# Side-chain swaps in a nanobody against acyl-CoA-binding protein

The target is an acyl-CoA-binding protein from Bacteroidota: MELQELFEQAVAGTKTLTEKPDNETLLKLYSLYKQATEGDNAESGPSNPFDFVAKFKHEAWDKLKGTSREEAMEKYIALVNVLKGQ

The starting binder is a 121-residue nanobody: EVQLVESGGRLVRTGGSLRLSCAASGDVDSIFAVGWFRQAPGKEREVVAEIVRQRPDTWHADFVKGRFTISRDNAKNTVYLQMNSLKPEDTAVYYCAAQKIEYDDGVWDHWGQGTQVTVSS

Predicted complex (target, then binder):
């Protein structure tokens, strides 16, 4: 409950960032969010081989296989704190 | 806030070559990938080639493989499409488009206005 609430606050906090994170950081945020909310990636890769955003999002999430939801939440919170100027 | 401008389209003869340019301006650092698309009259728009801005990844459709090459010059914020061995069926309006990573999803939502390529026999 406390961790879940902190995670939800961190998710909302991305909307208050004054500068958009670079693309690699956005992939990391996406992957941690998916791992935290859905667990290990069980999806097939994207059906469209030319959709590089979908491809790299899938790969980034897939690399987190085995990370617990709680650990993913903690890493997500830490990353958002850094982006906010910690 | 990304703006894309295509250039280089013109009339060429069958077997000729042409290089298209896609110049990006505005929030160019937000661009993840740039793609070339084409649309002939009465046909659906189709993807021709795609390049990732800051990774080595490229992709080319099978119907242009060996003839067209996508490339980039990041210092000029420009993506190119080198078109060789042109055929009449390559006649189309060519568009470039940008794909961004958003917090929740990525989409092809920034398009240029197009440049006409016409290949005569």
């Amino acid at each position: 409950m406390e961790l879940q609430e902190l995670f939800e606050q961190a998710v909302a906090g991305t909307k208050t960032l004054t500068e958009k994170p670079d693309n690699e950081t956005l992939l990391k945020l996406y992957s941690l969010y998916k791992q935290a909310t859905e667990g290990d990636n069980a999806e097939s890769g994207p059906s469209n081989p030319f959709d590089f955003v979908a491809k790299f999002k899938h790969e980034a999430w897939d690399k987190l296989k085995g990370t617990s939801r709680e650990e993913a939440m903690e890493k997500y919170i830490a990353l958002v704190n850094v982006l906010k100027g910690q | 806030e990304v703006q894309l401008v295509e250039s280089g389209g013109r009339l060429v003869r069958t077997g000729g070559s042409l290089r298209l340019s896609c110049a990006a301006s505005g929030d160019v650092d937000s661009i993840f990938a740039v793609g070339w698309f084409r649309q002939a009259p009465g046909k659906e728009r189709e993807v021709v080639a795609e390049i990732v801005r800051q990774r080595p990844d490229t992709w080319h459709a099978d119907f242009v493989k060996g003839r067209f090459t996508i490339s980039r010059d990041n210092a000029k914020n420009t993506v190119y499409l080198q078109m060789n061995s042109l055929k009449p069926e390559d006649t189309a309006v060519y568009y470039c488009a940008a794909q961004k990573i958003e917090y929740d999803d990525g989409v092809w939502d920034h398009w240029g206005q197009g440049t006409q390529v016409t290949v005569s026999s």

The site is largely helical. The target's Phe52, Val53 and Phe56 form a hydrophobic patch with loop residue Phe50, met by the binder's Phe32 in CDR1, framework Val47 and much of CDR2. CDR3 reaches the target's Asn23, Leu26 and Leu27, while target charges at Lys20, Glu24, Asp51, Lys55 and Lys57 offer polar partners.

Numbering runs sequentially along each chain, without an antibody scheme. All structures and outcomes here are computed predictions, plausible but untested by experiment. Each variant is built on the template, meaning the best design so far.

## E50D and D57E

The takeaway for E50D with D57E is that predicted binding improves. In CDR2, the shorter Asp50 keeps its contact with target Phe52 and adds target Phe50. Glu57 still lies against target Phe52 and Phe56 but gives up the salt bridge to Lys55, and binder Tyr103 leaves target Thr14. The added packing may outweigh those losses, though neither swap can be credited alone. Both enter the template.

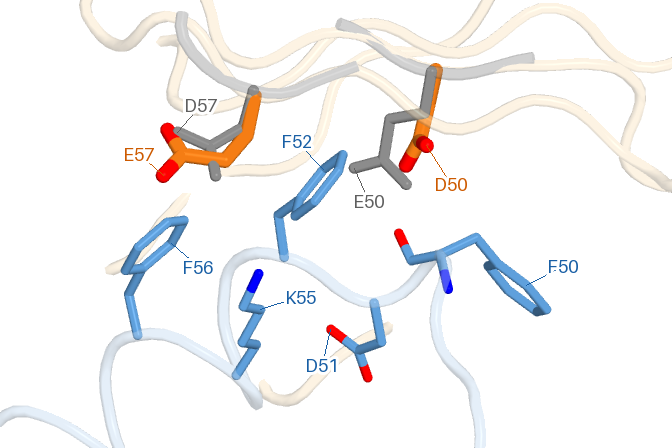
E50D and D57E beside target Phe50, Phe52, Lys55 and Phe56, with old side chains gray, new ones orange and target residues blue. Each close-up shows one of several predicted models, with close polar atoms joined by dashes; the discussion ignores those that don't recur across predictions.

## E57S, W59Y and D104S

With E57S, W59Y and D104S, predicted affinity falls sharply, and the binder has no reliable placement. In the template, Glu57 and Trp59 together cover target Pro49, Phe50, Phe52 and Phe56, while Asp104 only grazes target Lys57. Shrinking two side chains over the aromatic patch is a plausible cause.

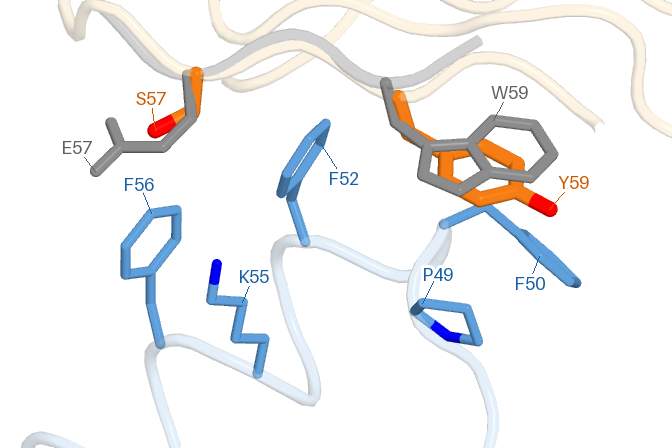
W59Y and E57S with target Pro49, Phe50, Phe52 and Phe56.

## R55W and D105I

Once R55W and D105I are in the sequence, affinity is expected to be much lower. No convincing complex forms. Binder Arg55 normally pairs with target Glu24 and rests on Phe56, and tryptophan cannot replace that charge. Binder Asp105 merely brushes target Lys57, but isoleucine there may share the blame.

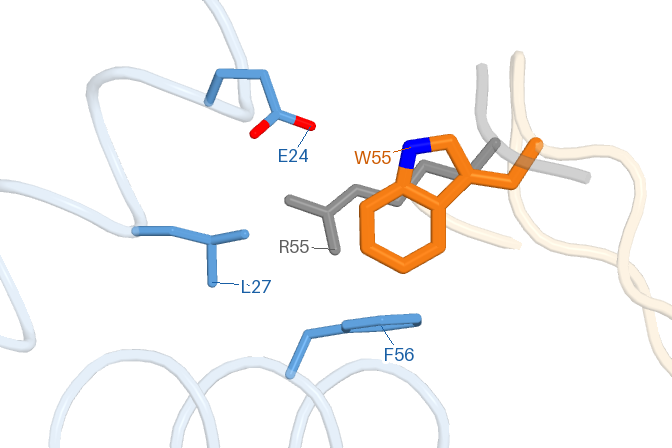
R55W laid onto the template's pose, near target Glu24, Leu27 and Phe56.

## D105K

For D105K, the upshot is that modelled binding improves greatly. This CDR3 residue trades a glancing contact with target Lys57 for equally light ones with Asp51 and Ala54. Nearby, backbone hydrogen bonds appear from binder Ile101 to target Lys57 and from binder Gly106 to target Asp51, although Ile101 leaves target Val53. The lysine probably helps by letting the loop settle differently, and it joins the template.

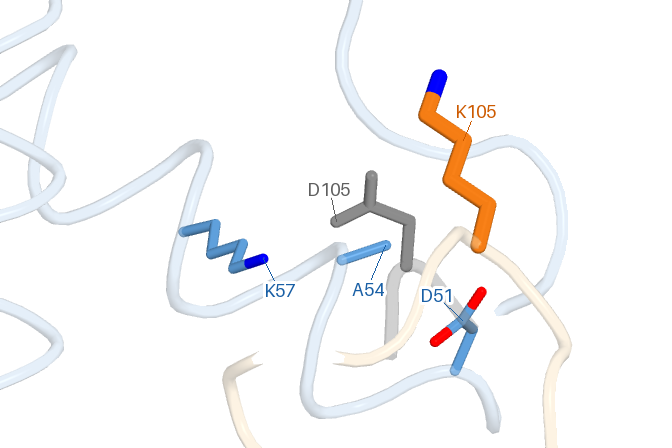
D105K among target Asp51, Ala54 and Lys57.

## E57D and K100E

With E57D and K100E, computed affinity drops steeply. Binder Asp57 recovers the salt bridge to target Lys55, and Glu100 gains one to target Lys20, where the old lysine only skims Val53. Yet both new CDR3 backbone bonds vanish as Ile101 returns to target Val53. The added charge pairs apparently fail to compensate.

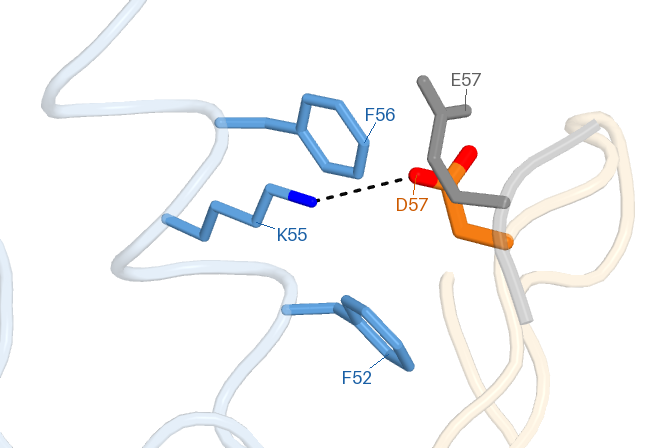
E57D beside target Phe52, Lys55 and Phe56.

## D27W

Once D27W is in place, predicted affinity is lower. In CDR1, a salt bridge to target Lys20 becomes simple packing against that lysine. The binder also loses hydrogen bonds from Gln99, Ile101 and Gly106, so the cost may combine a missing charge with a disturbed CDR3.

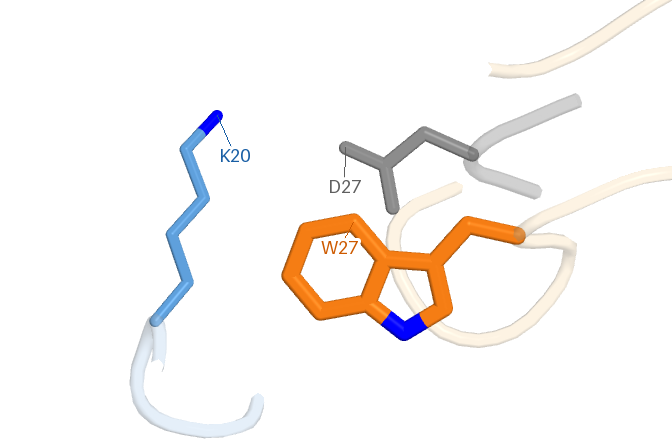
D27W next to target Lys20.

## K100E

The takeaway for K100E alone is that predicted binding deteriorates. Glu100 again exchanges a faint contact with target Val53 for a salt bridge to Lys20, and binder Ile101 regains Val53. However, binder Gly106 loses its backbone bond to target Asp51, which may matter more. The setback is milder than with E57D alongside.

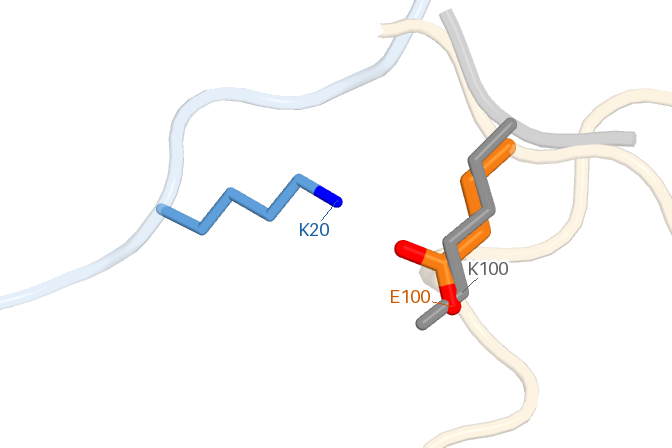
K100E next to target Lys20.

## R53Y and Q54R

With R53Y and Q54R, modelled affinity plunges, leaving no trustworthy binding geometry. Both original CDR2 residues sit at the very edge of contact with target Asn23, so their contacts do not explain a loss this large.

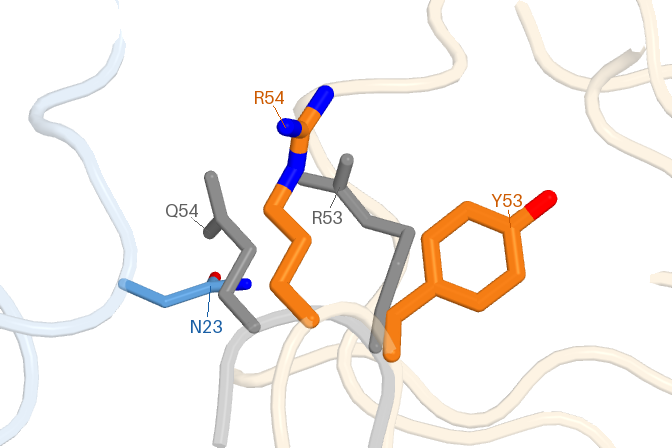
R53Y and Q54R near target Asn23.

## I101D

Once I101D is introduced, expected affinity is far lower, and the binder cannot be placed with confidence. The template's Ile101 nestles against target Asn23, Leu26 and Leu27, with a backbone bond to Lys57. Aspartate would bring a charge against two leucines, probably shedding water with little in return.

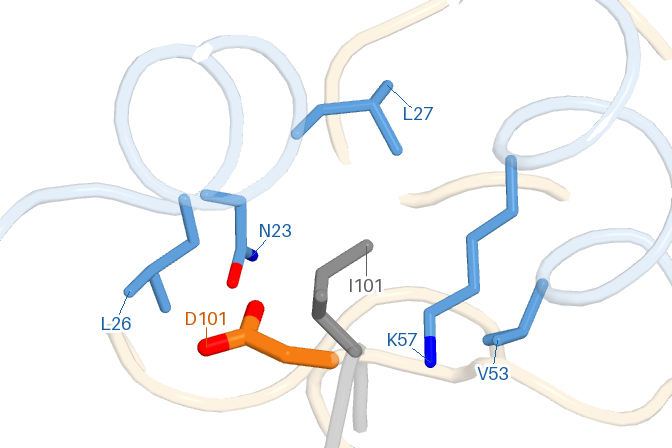
I101D laid onto the template's pose, with target Asn23, Leu26, Leu27 and Lys57.

## V52W and G106H

For V52W with G106H, the verdict is that predicted binding deteriorates badly. No dependable complex emerges. Binder Val52 ordinarily sits against target Phe52, and Gly106 makes its backbone bond to target Asp51. Both swaps add considerable bulk, and either could crowd the interface.

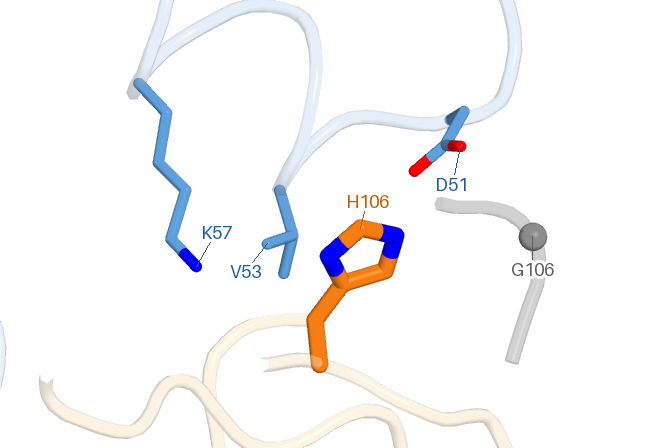
G106H laid onto the template's pose, near target Asp51, Val53 and Lys57.

## I31L

With I31L, computed affinity falls a long way. The CDR1 backbone bond to target Asn23 survives, but binder Ala33 comes off target Phe52, and binder Gln99 and Ile101 lose hydrogen bonds to target Val53 and Lys57. Leucine is similarly hydrophobic, which suggests that isoleucine's shape helps position the loops.

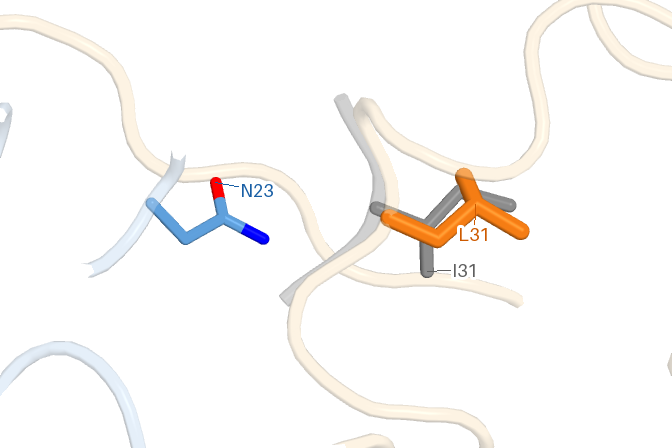
I31L beside target Asn23.

## I31H

Once I31H is in the sequence, predicted affinity is much lower. Histidine also keeps the backbone bond to target Asn23. Binder Ile101 regains target Val53 and Glu102 gains a backbone bond to target Lys57, but hydrogen bonds from binder Gln99, Ile101 and Gly106 disappear. Both replacements for Ile31 therefore seem to unsettle CDR3.

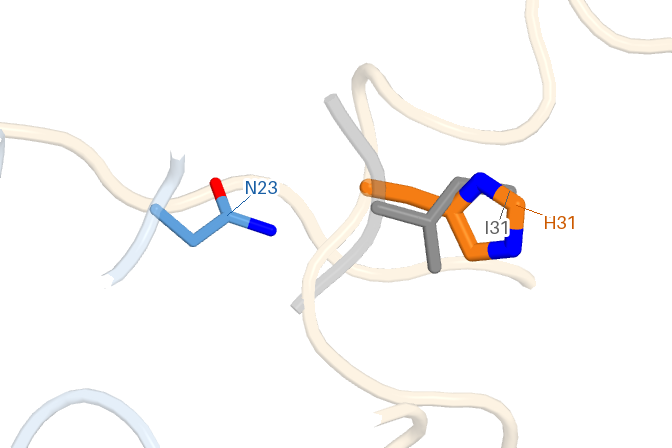
I31H beside target Asn23.

## I51T, V52L and Y103F

The upshot of I51T, V52L and Y103F is that modelled binding worsens severely. Binder position 51 stays marginal to target Phe52, while Leu52 extends its reach from that ring to target Phe56. Phe103 meets target Leu29 and makes a backbone bond to Lys57, where tyrosine only grazes Val53 and Lys57. Meanwhile, binder Glu57 loses target Phe56, Trp59 loses target Phe52, and Ile101 loses its backbone bond. Leucine may displace its neighbors, though the swaps are not separated.

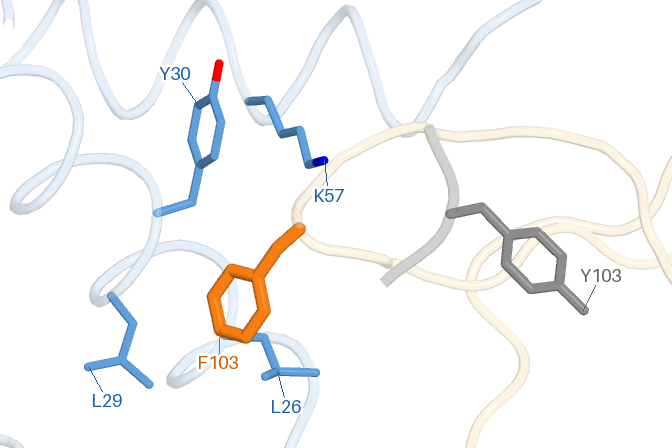
Y103F with target Leu26, Leu29, Tyr30 and Lys57, the old binder laid onto the new pose.

## F32L and R55F

With F32L and R55F, predicted affinity drops heavily. Binder Leu32 holds target Phe52, Val53 and Phe56 but no longer reaches Asn23. Phe55 keeps target Phe56 while forfeiting arginine's salt bridges to Glu24 and Glu59, and binder Trp59 slips off target Phe52. These losses seem to outweigh new contacts from binder Val52 to target Phe56 and binder Glu57 to target Lys55.

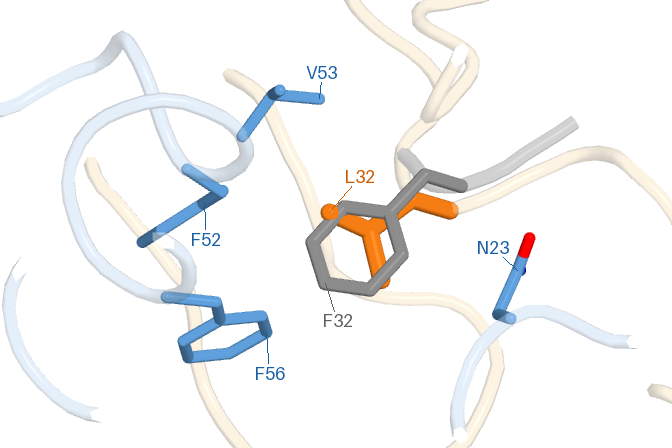
F32L among target Asn23, Phe52, Val53 and Phe56.

## V52F

Once V52F is made, expected affinity is far lower, with no well-defined docking. Here the swap at binder Val52 stands alone. The space against target Phe52 probably fits only a small side chain, consistent with the variants carrying tryptophan or leucine.

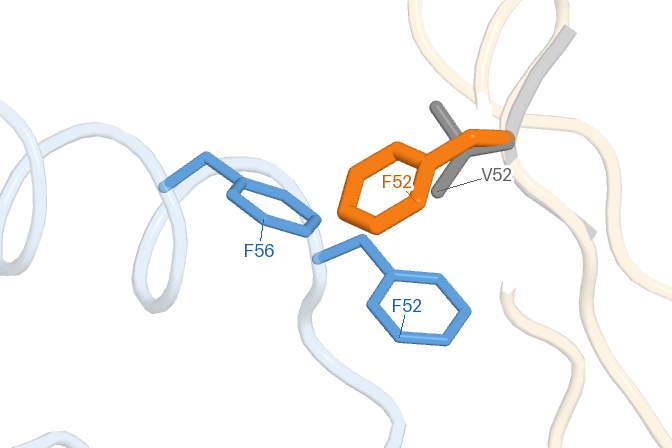
V52F laid onto the template's pose, beside target Phe52 and Phe56.

## E57D, K100E and D109P

The takeaway for E57D, K100E and D109P is that predicted binding improves. Binder Asp57 keeps its packing and adds the salt bridge to target Lys55, and position 100 again leaves target Val53 to pair with Lys20. This time the CDR3 backbone bonds survive, while binder Glu102 and Lys105 settle against target Leu26 and Ala54, respectively.

The same template fares far worse with only E57D and K100E, so D109P makes the difference in this setting. Neither aspartate nor proline at 109 contacts the target steadily. Proline restricts the backbone and may hold CDR3 in a shape compatible with both sets of interactions. All three swaps are kept.

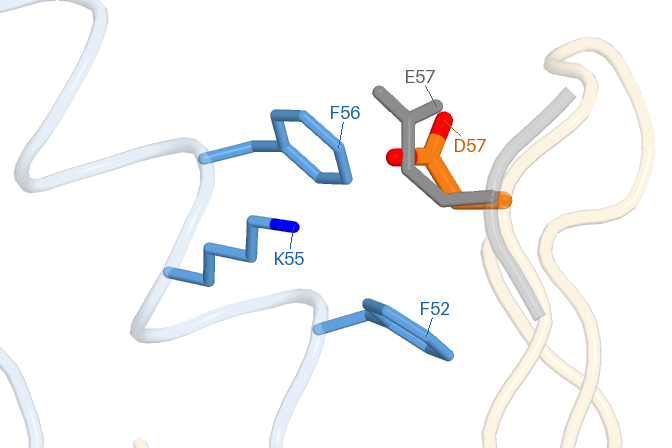
E57D with target Phe52, Lys55 and Phe56.

## The resulting design

That last variant is the best overall, with much better predicted binding than the start. It carries E50D, K100E, D105K and D109P, with position 57 back to aspartate.

Its sequence is: EVQLVESGGRLVRTGGSLRLSCAASGDVDSIFAVGWFRQAPGKEREVVADIVRQRPDTWHADFVKGRFTISRDNAKNTVYLQMNSLKPEDTAVYYCAAQEIEYDKGVWPHWGQGTQVTVSS

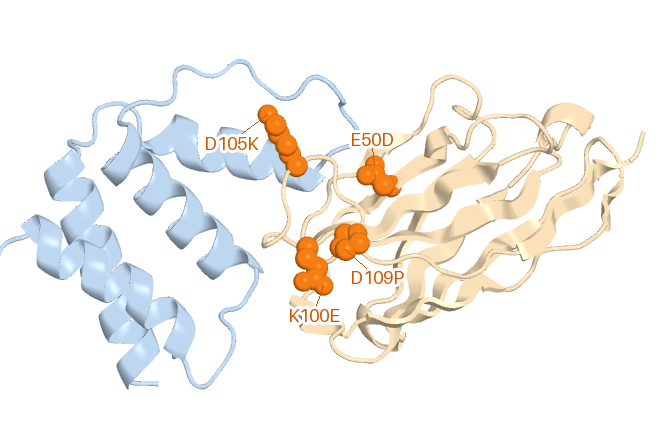
The whole final complex, with the target pale blue, the binder pale orange and side chains that differ from the start as orange spheres.

## What this target wants from a binder

The predictions favor a closely fitted cover over target Phe50, Phe52 and Phe56. The binder supplies aromatics at 32 and 59 and compact hydrophobic residues at 33, 47 and 52, flanked by aspartates at 50 and 57. Hydrophobic Ile101 suits the target's Leu26 and Leu27, and isoleucine is preferred at binder position 31.

Around that core, the favored design pairs binder Arg55 with target Glu24, Asp57 with target Lys55, and Glu100 and Glu102 with target Lys20. Added salt bridges appear to pay only when CDR3 keeps its backbone bonds to target Asp51 and Lys57, as it does with Lys105 and Pro109 together.

The predictions argue against extra bulk at binder position 52, an acid at 101, and leucine or histidine at 31. They also disfavor trading binder Asp27 for tryptophan and, less certainly because other swaps came along, replacing Arg55 with an aromatic or shrinking Phe32 or Trp59.